A histidine in a surface loop, flanked by a tyrosine and a valine on one side and a threonine on the other, marked the site on the target, a flavodoxin-like domain-containing protein from Acinetobacter. The binder was a 94-residue minibinder. All structures and outcomes here were computed, so each verdict reflects a prediction and not a measured affinity.

Target sequence: MNILVTYASMTGTAEFVSEELHDQLEGMGLSSTLLDMGDLDIEQIKAFDKVIICSSSYGAGDVPSNGAKFYKALTEAQLDLSSIDFAVCGIGDGSYVHTFCGAAKKFQAALQQAKANEFSEALFHDCRKDDEPEVKAVEWVTDIFAGCPT

Starting binder: METFTDFIVYLVELDEDGEPILENDISDLLEYSVIAYRNEDDPDYLDVFITSNLFSPEFTKSISIEEEGGAFIDTVEIDGKKYQLEVYSKEEFQ

The two are predicted to dock like this:
Amino acid sequence: MNILVTYASMTGTAEFVSEELHDQLEGMGLSSTLLDMGDLDIEQIKAFDKVIICSSSYGAGDVPSNGAKFYKALTEAQLDLSSIDFAVCGIGDGSYVHTFCGAAKKFQAALQQAKANEFSEALFHDCRKDDEPEVKAVEWVTDIFAGCPT
Amino acid sequence: METFTDFIVYLVELDEDGEPILENDISDLLEYSVIAYRNEDDPDYLDVFITSNLFSPEFTKSISIEEEGGAFIDTVEIDGKKYQLEVYSKEEFQ
Repeated sequence: MNILVTYASMTGTAEFVSEELHDQLEGMGLSSTLLDMGDLDIEQIKAFDKVIICSSSYGAGDVPSNGAKFYKALTEAQLDLSSIDFAVCGIGDGSYVHTFCGAAKKFQAALQQAKANEFSEALFHDCRKDDEPEVKAVEWVTDIFAGCPT
Repeated sequence: METFTDFIVYLVELDEDGEPILENDISDLLEYSVIAYRNEDDPDYLDVFITSNLFSPEFTKSISIEEEGGAFIDTVEIDGKKYQLEVYSKEEFQ
């Protein structure tokens, strides 16, 4: 199984979480590739069996600047990603009720509209309740792949 | 004087413990205007002014651009009830 982990982050939090996800997946015997979303071309995701999107938010729940190109590509009307399996990890602050994990939810909605298959329930982590998002994300990915043959 | 106006504002009622009551989101009833000024004596701060149909007097706050410039939360009182004021910026400050 070949997994892409890609992150969108303004302050490096989603990058750190994605590094920990990548390390955990490899520790479980799964092949993982970690990419800054700013370096990701939409066609590259088709080379992977599964794609994990990890994103924080900016301002009014906006996609971080390094995720903007990929997000724009996802929202083009002619895109068909029905061969793509994805899961989403969002990192945010639950005090911001209207925009909590807004970027992650934007990626989720755009991938679904492009017909991609969401293979697991998204993680929307509230840093207000727990200040170790990487621990929760690692638990989440471990549960997802616990029964998976290497 | 540097001024900023591109903000989004929401209002949600708070319970006795200070938690949002999501079914009591009154943002659809909110008509508002925001203006913020970069503070001339401390350019890392904005002075934010919000006028609204739902509360009086206007809301005022000095915010740190680094910490609060993208978004901030505060409380307003309307007719004896407390509401969470959520303020988001679409501006670039540098």

In the starting model, binder Tyr10, Asp25 and Glu86 surrounded that histidine, His98, while binder Ile73, Gln84 and Tyr88 met other parts of the target loop from Ser95 to Thr99. Each trial mutated the best binder so far, called the reference, and was compared with it.

Trial 1, E19Q, was predicted to be neutral. Glu19, in a binder loop, had formed a salt bridge with target Arg128, and glutamine replaced it with a hydrogen bond, while binder Ile73 lost contact with target Ser95. An uncharged partner apparently served the arginine about as well. The starting design remained the reference.

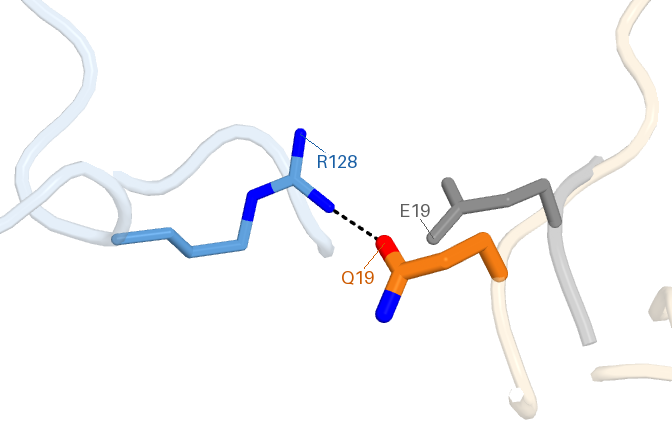
E19Q beside target Arg128, with the old side chain in gray, the new one in orange and the target in blue. The close-ups each come from a single predicted structure, whose polar contacts are dashed; the text goes by what most predictions agree on, which may be fewer bonds.

In trial 2, E86R, the modelled interface deteriorated sharply. From strand 6, Glu86 had rested against target Tyr96 and His98, hydrogen bonding to the backbone of Val97 and His98 and to the histidine side chain. The variant could not be placed reliably. A carboxylate accepts hydrogen bonds from backbone NH groups, a role that arginine, a long, positively charged donor, probably could not fill.

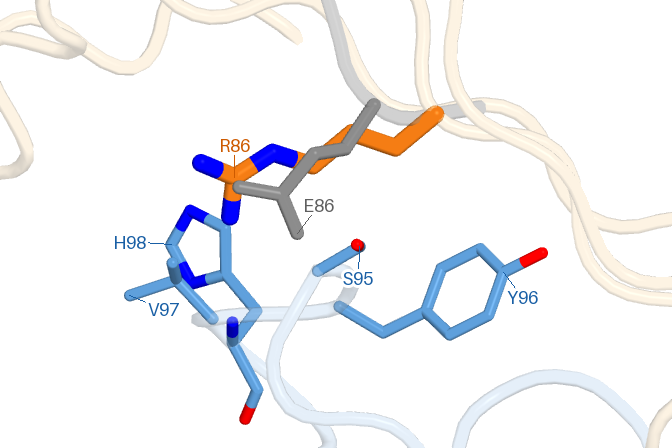
E86R with target Ser95, Tyr96, Val97 and His98.

Trial 3 combined F72L+E86L and came out far behind in the prediction. Phe72, on strand 5, had only grazed target Tyr96, whereas leucine at 86 removed a hydrogen-bonding group from the middle of the site. The latter seemed the likelier cause, but no dependable complex emerged and the mutations were not separated.

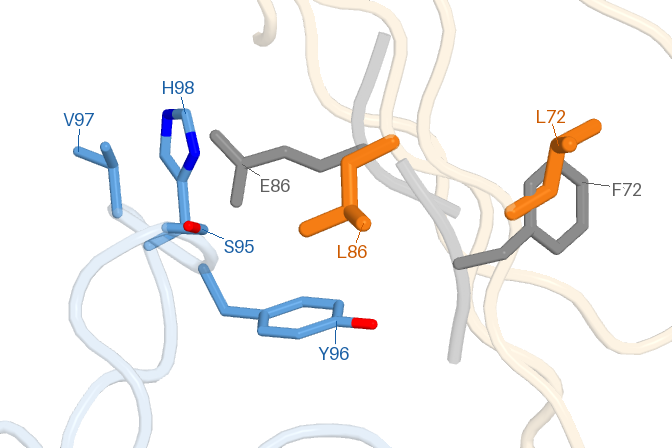
F72L+E86L laid onto the earlier pose, with target Ser95 through His98.

With P20Y+F72M in trial 4, predicted affinity decreased. Pro20, in a binder loop, had lain against target Val97. Tyrosine may have been too bulky there, or the loop may have needed proline's rigidity, but the variant's placement was uncertain and an effect of Met72 could not be excluded.

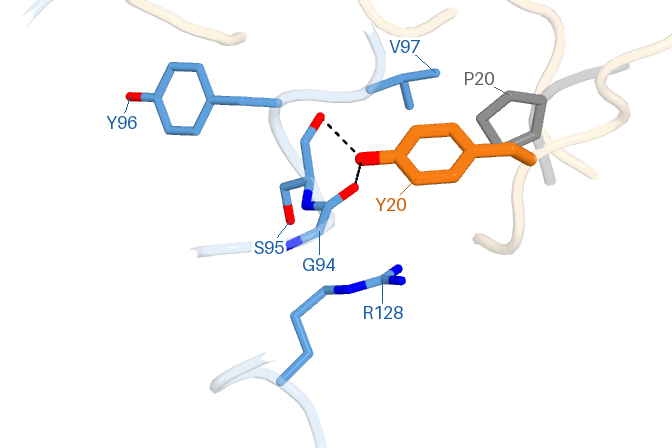
P20Y with target Gly94 through Val97 and Arg128.

Trial 5, Y88W, was predicted to be strongly deleterious. Tyr88, on strand 6, had fitted against target Gly59, Ala60, Tyr96 and Thr99 and hydrogen bonded to the threonine. The model found no convincing arrangement with tryptophan, whose larger ring and differently placed polar group probably suited this space between loops poorly.

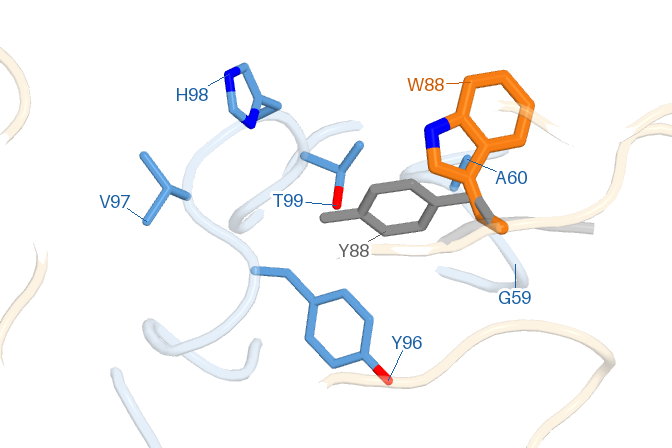
Y88W with target Gly59, Ala60 and Tyr96 through Thr99.

Y88F, in trial 6, also fell far behind in the prediction. Phenylalanine kept the ring and lacked only the hydroxyl, yet the binder no longer had a well-defined position. Together with the tryptophan result, this suggested that an aromatic ring was insufficient and that the hydrogen bond to target Thr99 mattered.

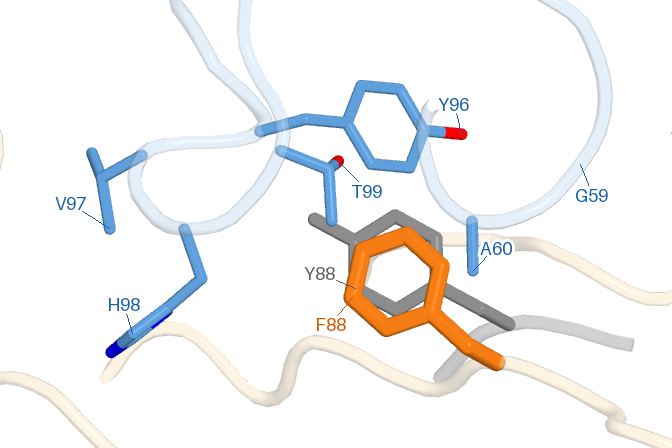
Y88F with target Gly59, Ala60 and Tyr96 through Thr99.

Trial 7 introduced E68N+G69N, and the modelled interface improved. Neither loop position had touched the target consistently before. Now Asn68 hydrogen bonded to the backbone of target Gly59 and Asn69 leaned on target Tyr58, while binder Ala71 shifted its contact from target Tyr96 to Gly59. The short amides seemed to extend the interface along this neighbouring target loop, although their separate contributions were unknown. Both were carried into the new reference.

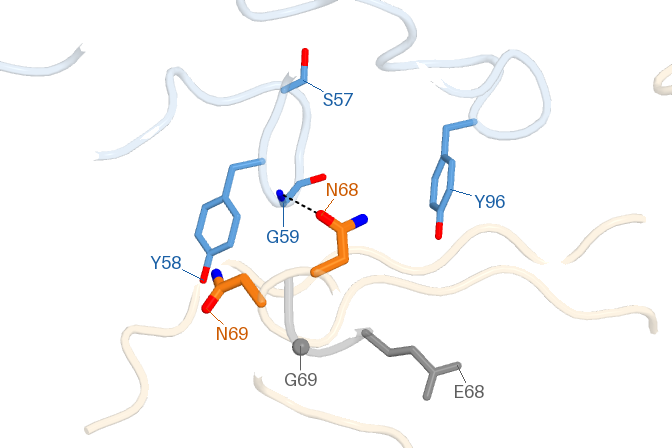
E68N+G69N with target Ser57, Tyr58, Gly59 and Tyr96, the old binder laid onto the new pose.

For Y10H+I73W, trial 8, predicted affinity decreased steeply. Tyr10, on strand 1, had contacted target His98, and Ile73, on strand 5, had sat against target Ser95 and Tyr96. Tryptophan may have crowded that loop, and histidine may have covered His98 less well, but there was no trustworthy model of the complex to distinguish these explanations.

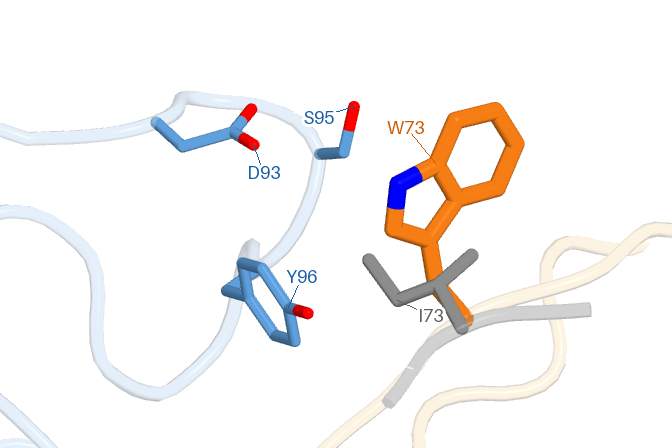
I73W with target Asp93, Ser95 and Tyr96.

Trial 9, I73V, was predicted to be beneficial. Valine, one carbon smaller, kept the contacts with target Ser95 and Tyr96. Binder Asn68 gained a hydrogen bond to that tyrosine, and binder Gln84 settled against the serine. A smaller side chain plausibly let its neighbours approach more closely, which would also fit crowding by tryptophan. Val73 joined the reference.

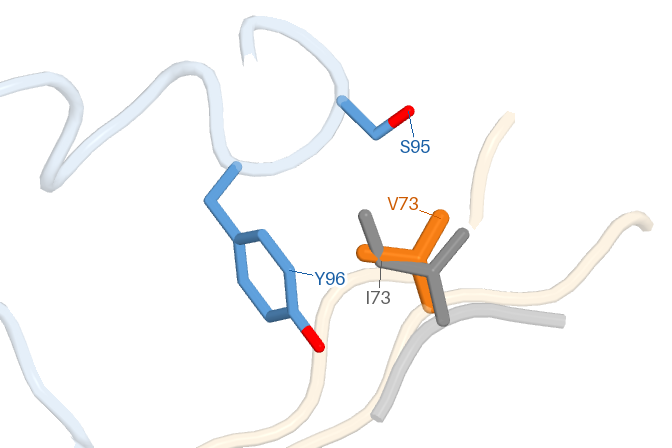
I73V with target Ser95 and Tyr96.

In trial 10, V12T+P57A, predicted affinity increased greatly. The mutated residues' own contacts did not explain this: Thr12, on strand 1, only brushed target Val97 and His98, much as valine had brushed His98, and loop position 57 had no lasting contact before or after.

Elsewhere, binder Glu19 gained a salt bridge to target Lys129, and binder Glu66 a backbone hydrogen bond to target Tyr58. Binder Gln84 traded its hydrogen bond to the target Ser95 backbone for packing against Val97, which binder Leu22 no longer touched. Either mutation might have adjusted the binder's shape, and both were kept in the reference.

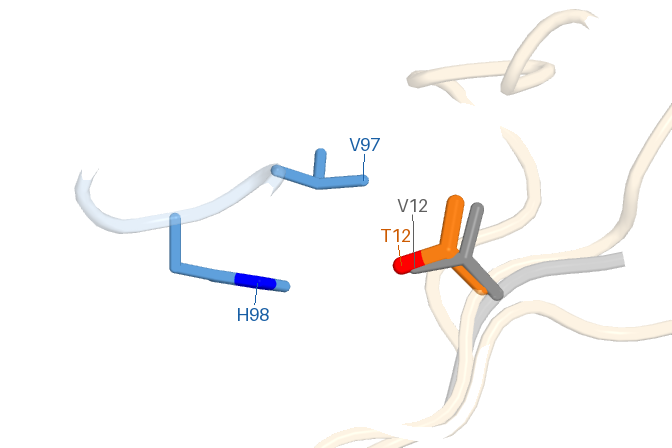
V12T with target Val97 and His98.

Trial 11, N69E+Y88K, came out far behind in the prediction. Asn69 had engaged target Tyr58 through packing and a backbone hydrogen bond, whereas Glu69 lay against target Ala60. Lys88 also met Ala60 and hydrogen bonded to its backbone, but gave up target Tyr96 and Thr99 and brought a positive charge near target Lys106. Binder Glu66 and Asn68 lost their bonds to target Tyr58 and Gly59, and the salt bridge to target Lys129 disappeared. Repulsion and a loosened binder loop may both have contributed, outweighing new contacts made by binder Leu22, Ala71 and Gln84.

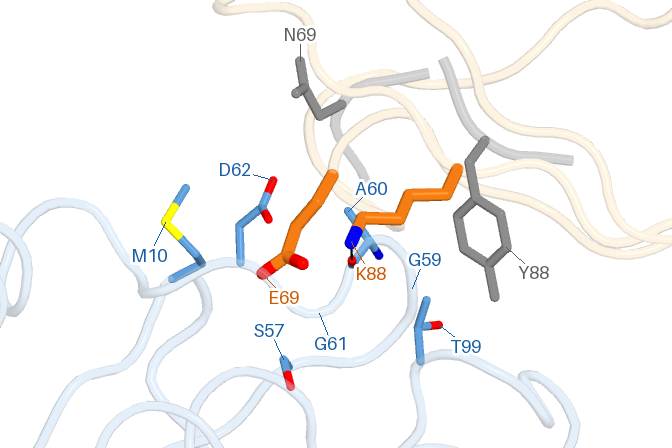
N69E+Y88K with target Met10, Ser57, Gly59 through Asp62 and Thr99.

With P20N+A71I in trial 12, the modelled interface deteriorated markedly. Asn20 lost the proline's contact with target Val97, while Ile71, in another binder loop, reached target Tyr96 as well as Gly59. Binder Glu19 lost its salt bridges to target Arg128 and Lys129, and binder Glu66 its bond to target Tyr58. Proline may have held the adjacent glutamate in place, consistent with trial 4, though added bulk at 71 could also have been responsible.

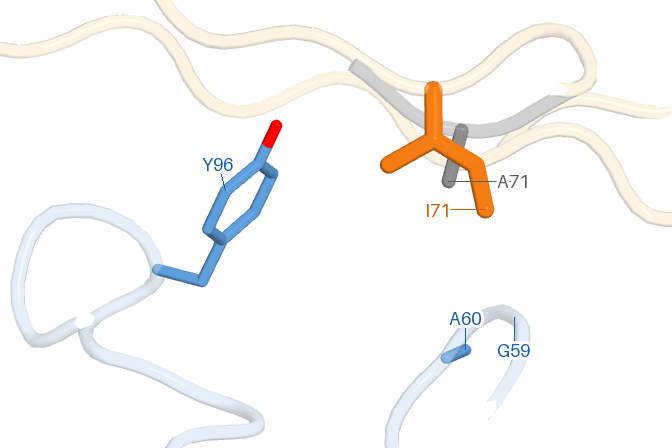
A71I with target Gly59, Ala60 and Tyr96.

D25W+N68D, trial 13, was predicted to be highly deleterious. At loop position 25, a hydrogen bond to target His98 gave way to packing alone. Asp68 merely skimmed target Gly59, losing the asparagine's hydrogen bonds to that residue's backbone and to Tyr96, and binder Glu66 again parted from target Tyr58. Aspartate lacks the amide's donor group, which may explain the loss at 68, but either mutation could have driven the outcome.

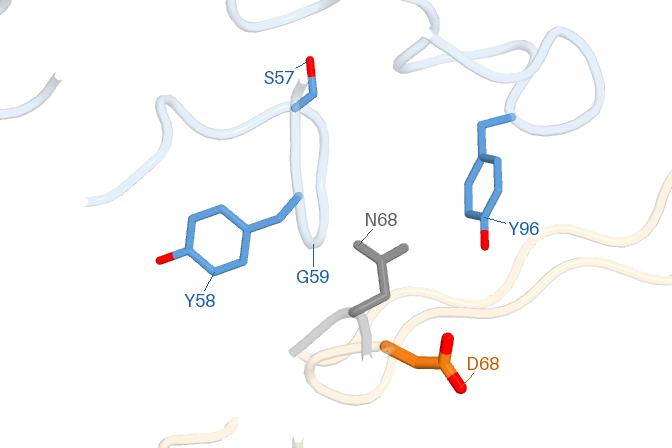
N68D with target Ser57, Tyr58, Gly59 and Tyr96.

Trial 14 paired N68Q+E86W, and predicted affinity decreased by a wide margin. The variant had no reliable placement. Tryptophan could not reproduce the glutamate's hydrogen bonding to target Val97 and His98, a likely problem for every replacement tried at 86. The longer glutamine may also have misplaced the amide that had reached target Gly59 and Tyr96.

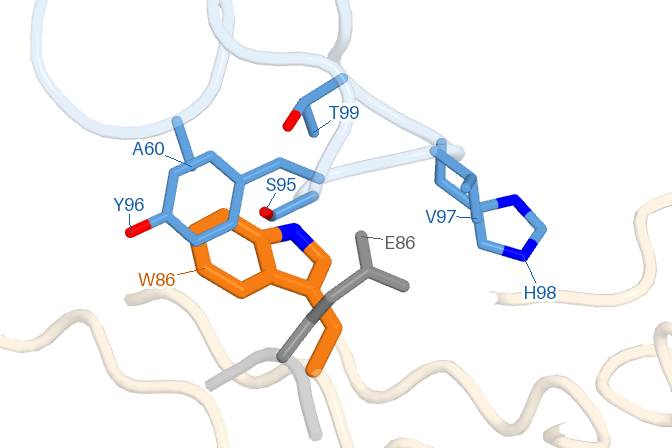
E86W with target Ala60 and Ser95 through Thr99.

In trial 15, E31T+N69I, the modelled interface deteriorated severely. Loop position 31 had no persistent target contact with either side chain. Ile69 spread across target Met10, Thr11 and Tyr58, but lacked the earlier backbone hydrogen bond, and the binder shifted. Its Tyr88 gained contact with target Gly59, while its Glu19 salt bridges and Glu66 hydrogen bond were lost. Extra packing apparently did not make up for these polar contacts.

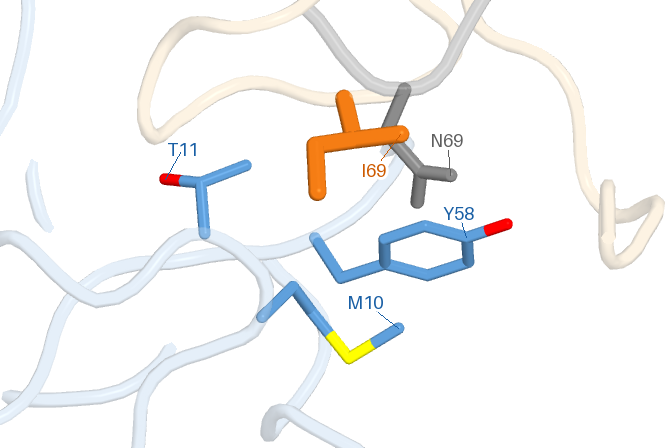
N69I with target Met10, Thr11 and Tyr58, the old binder laid onto the new pose.

The best design was the reference from trial 10, carrying V12T+P57A+E68N+G69N+I73V. It came out far ahead of the start in the prediction, with a confidently modelled interface.

Final binder: METFTDFIVYLTELDEDGEPILENDISDLLEYSVIAYRNEDDPDYLDVFITSNLFSAEFTKSISIEENNGAFVDTVEIDGKKYQLEVYSKEEFQ

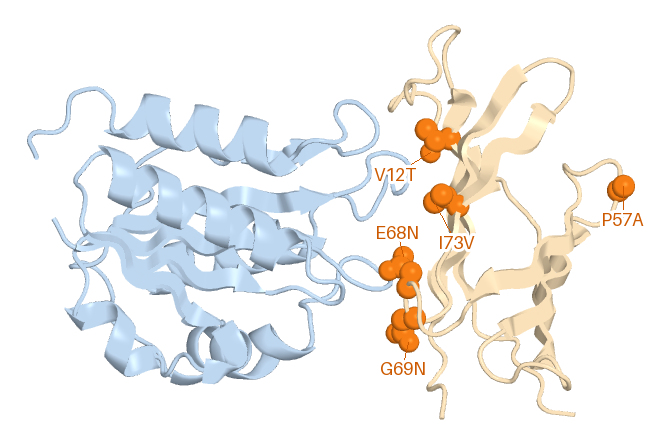
The final complex, with the target in pale blue, the binder in pale orange and side chains that differ from the start as orange spheres.

Overall, the predictions favored a binder that matched the target's loops with well-placed hydrogen bonds. The clearest preferences lay on strand 6: glutamate at 86 for target His98 and the backbone of Val97 and His98, and tyrosine at 88, hydroxyl included, for target Thr99. They also favored a compact valine at 73 against target Ser95 and Tyr96, and the asparagine pair at 68 and 69 along target Tyr58 and Gly59. Binder Thr12 and Ala57 helped as a pair, probably indirectly.

Evidence for keeping binder Tyr10 and Asp25 at target His98, Pro20 at target Val97 and Ala71 at target Gly59 came only from paired mutations. Binder Glu19 complemented target Arg128 and Lys129, though glutamine was tolerated in the starting design. The predictions disfavored every replacement tried at 86 or 88, along with variants that carried bulkier residues at 71 or 73, put acidic residues in place of the asparagines, or traded polar contacts for more packing.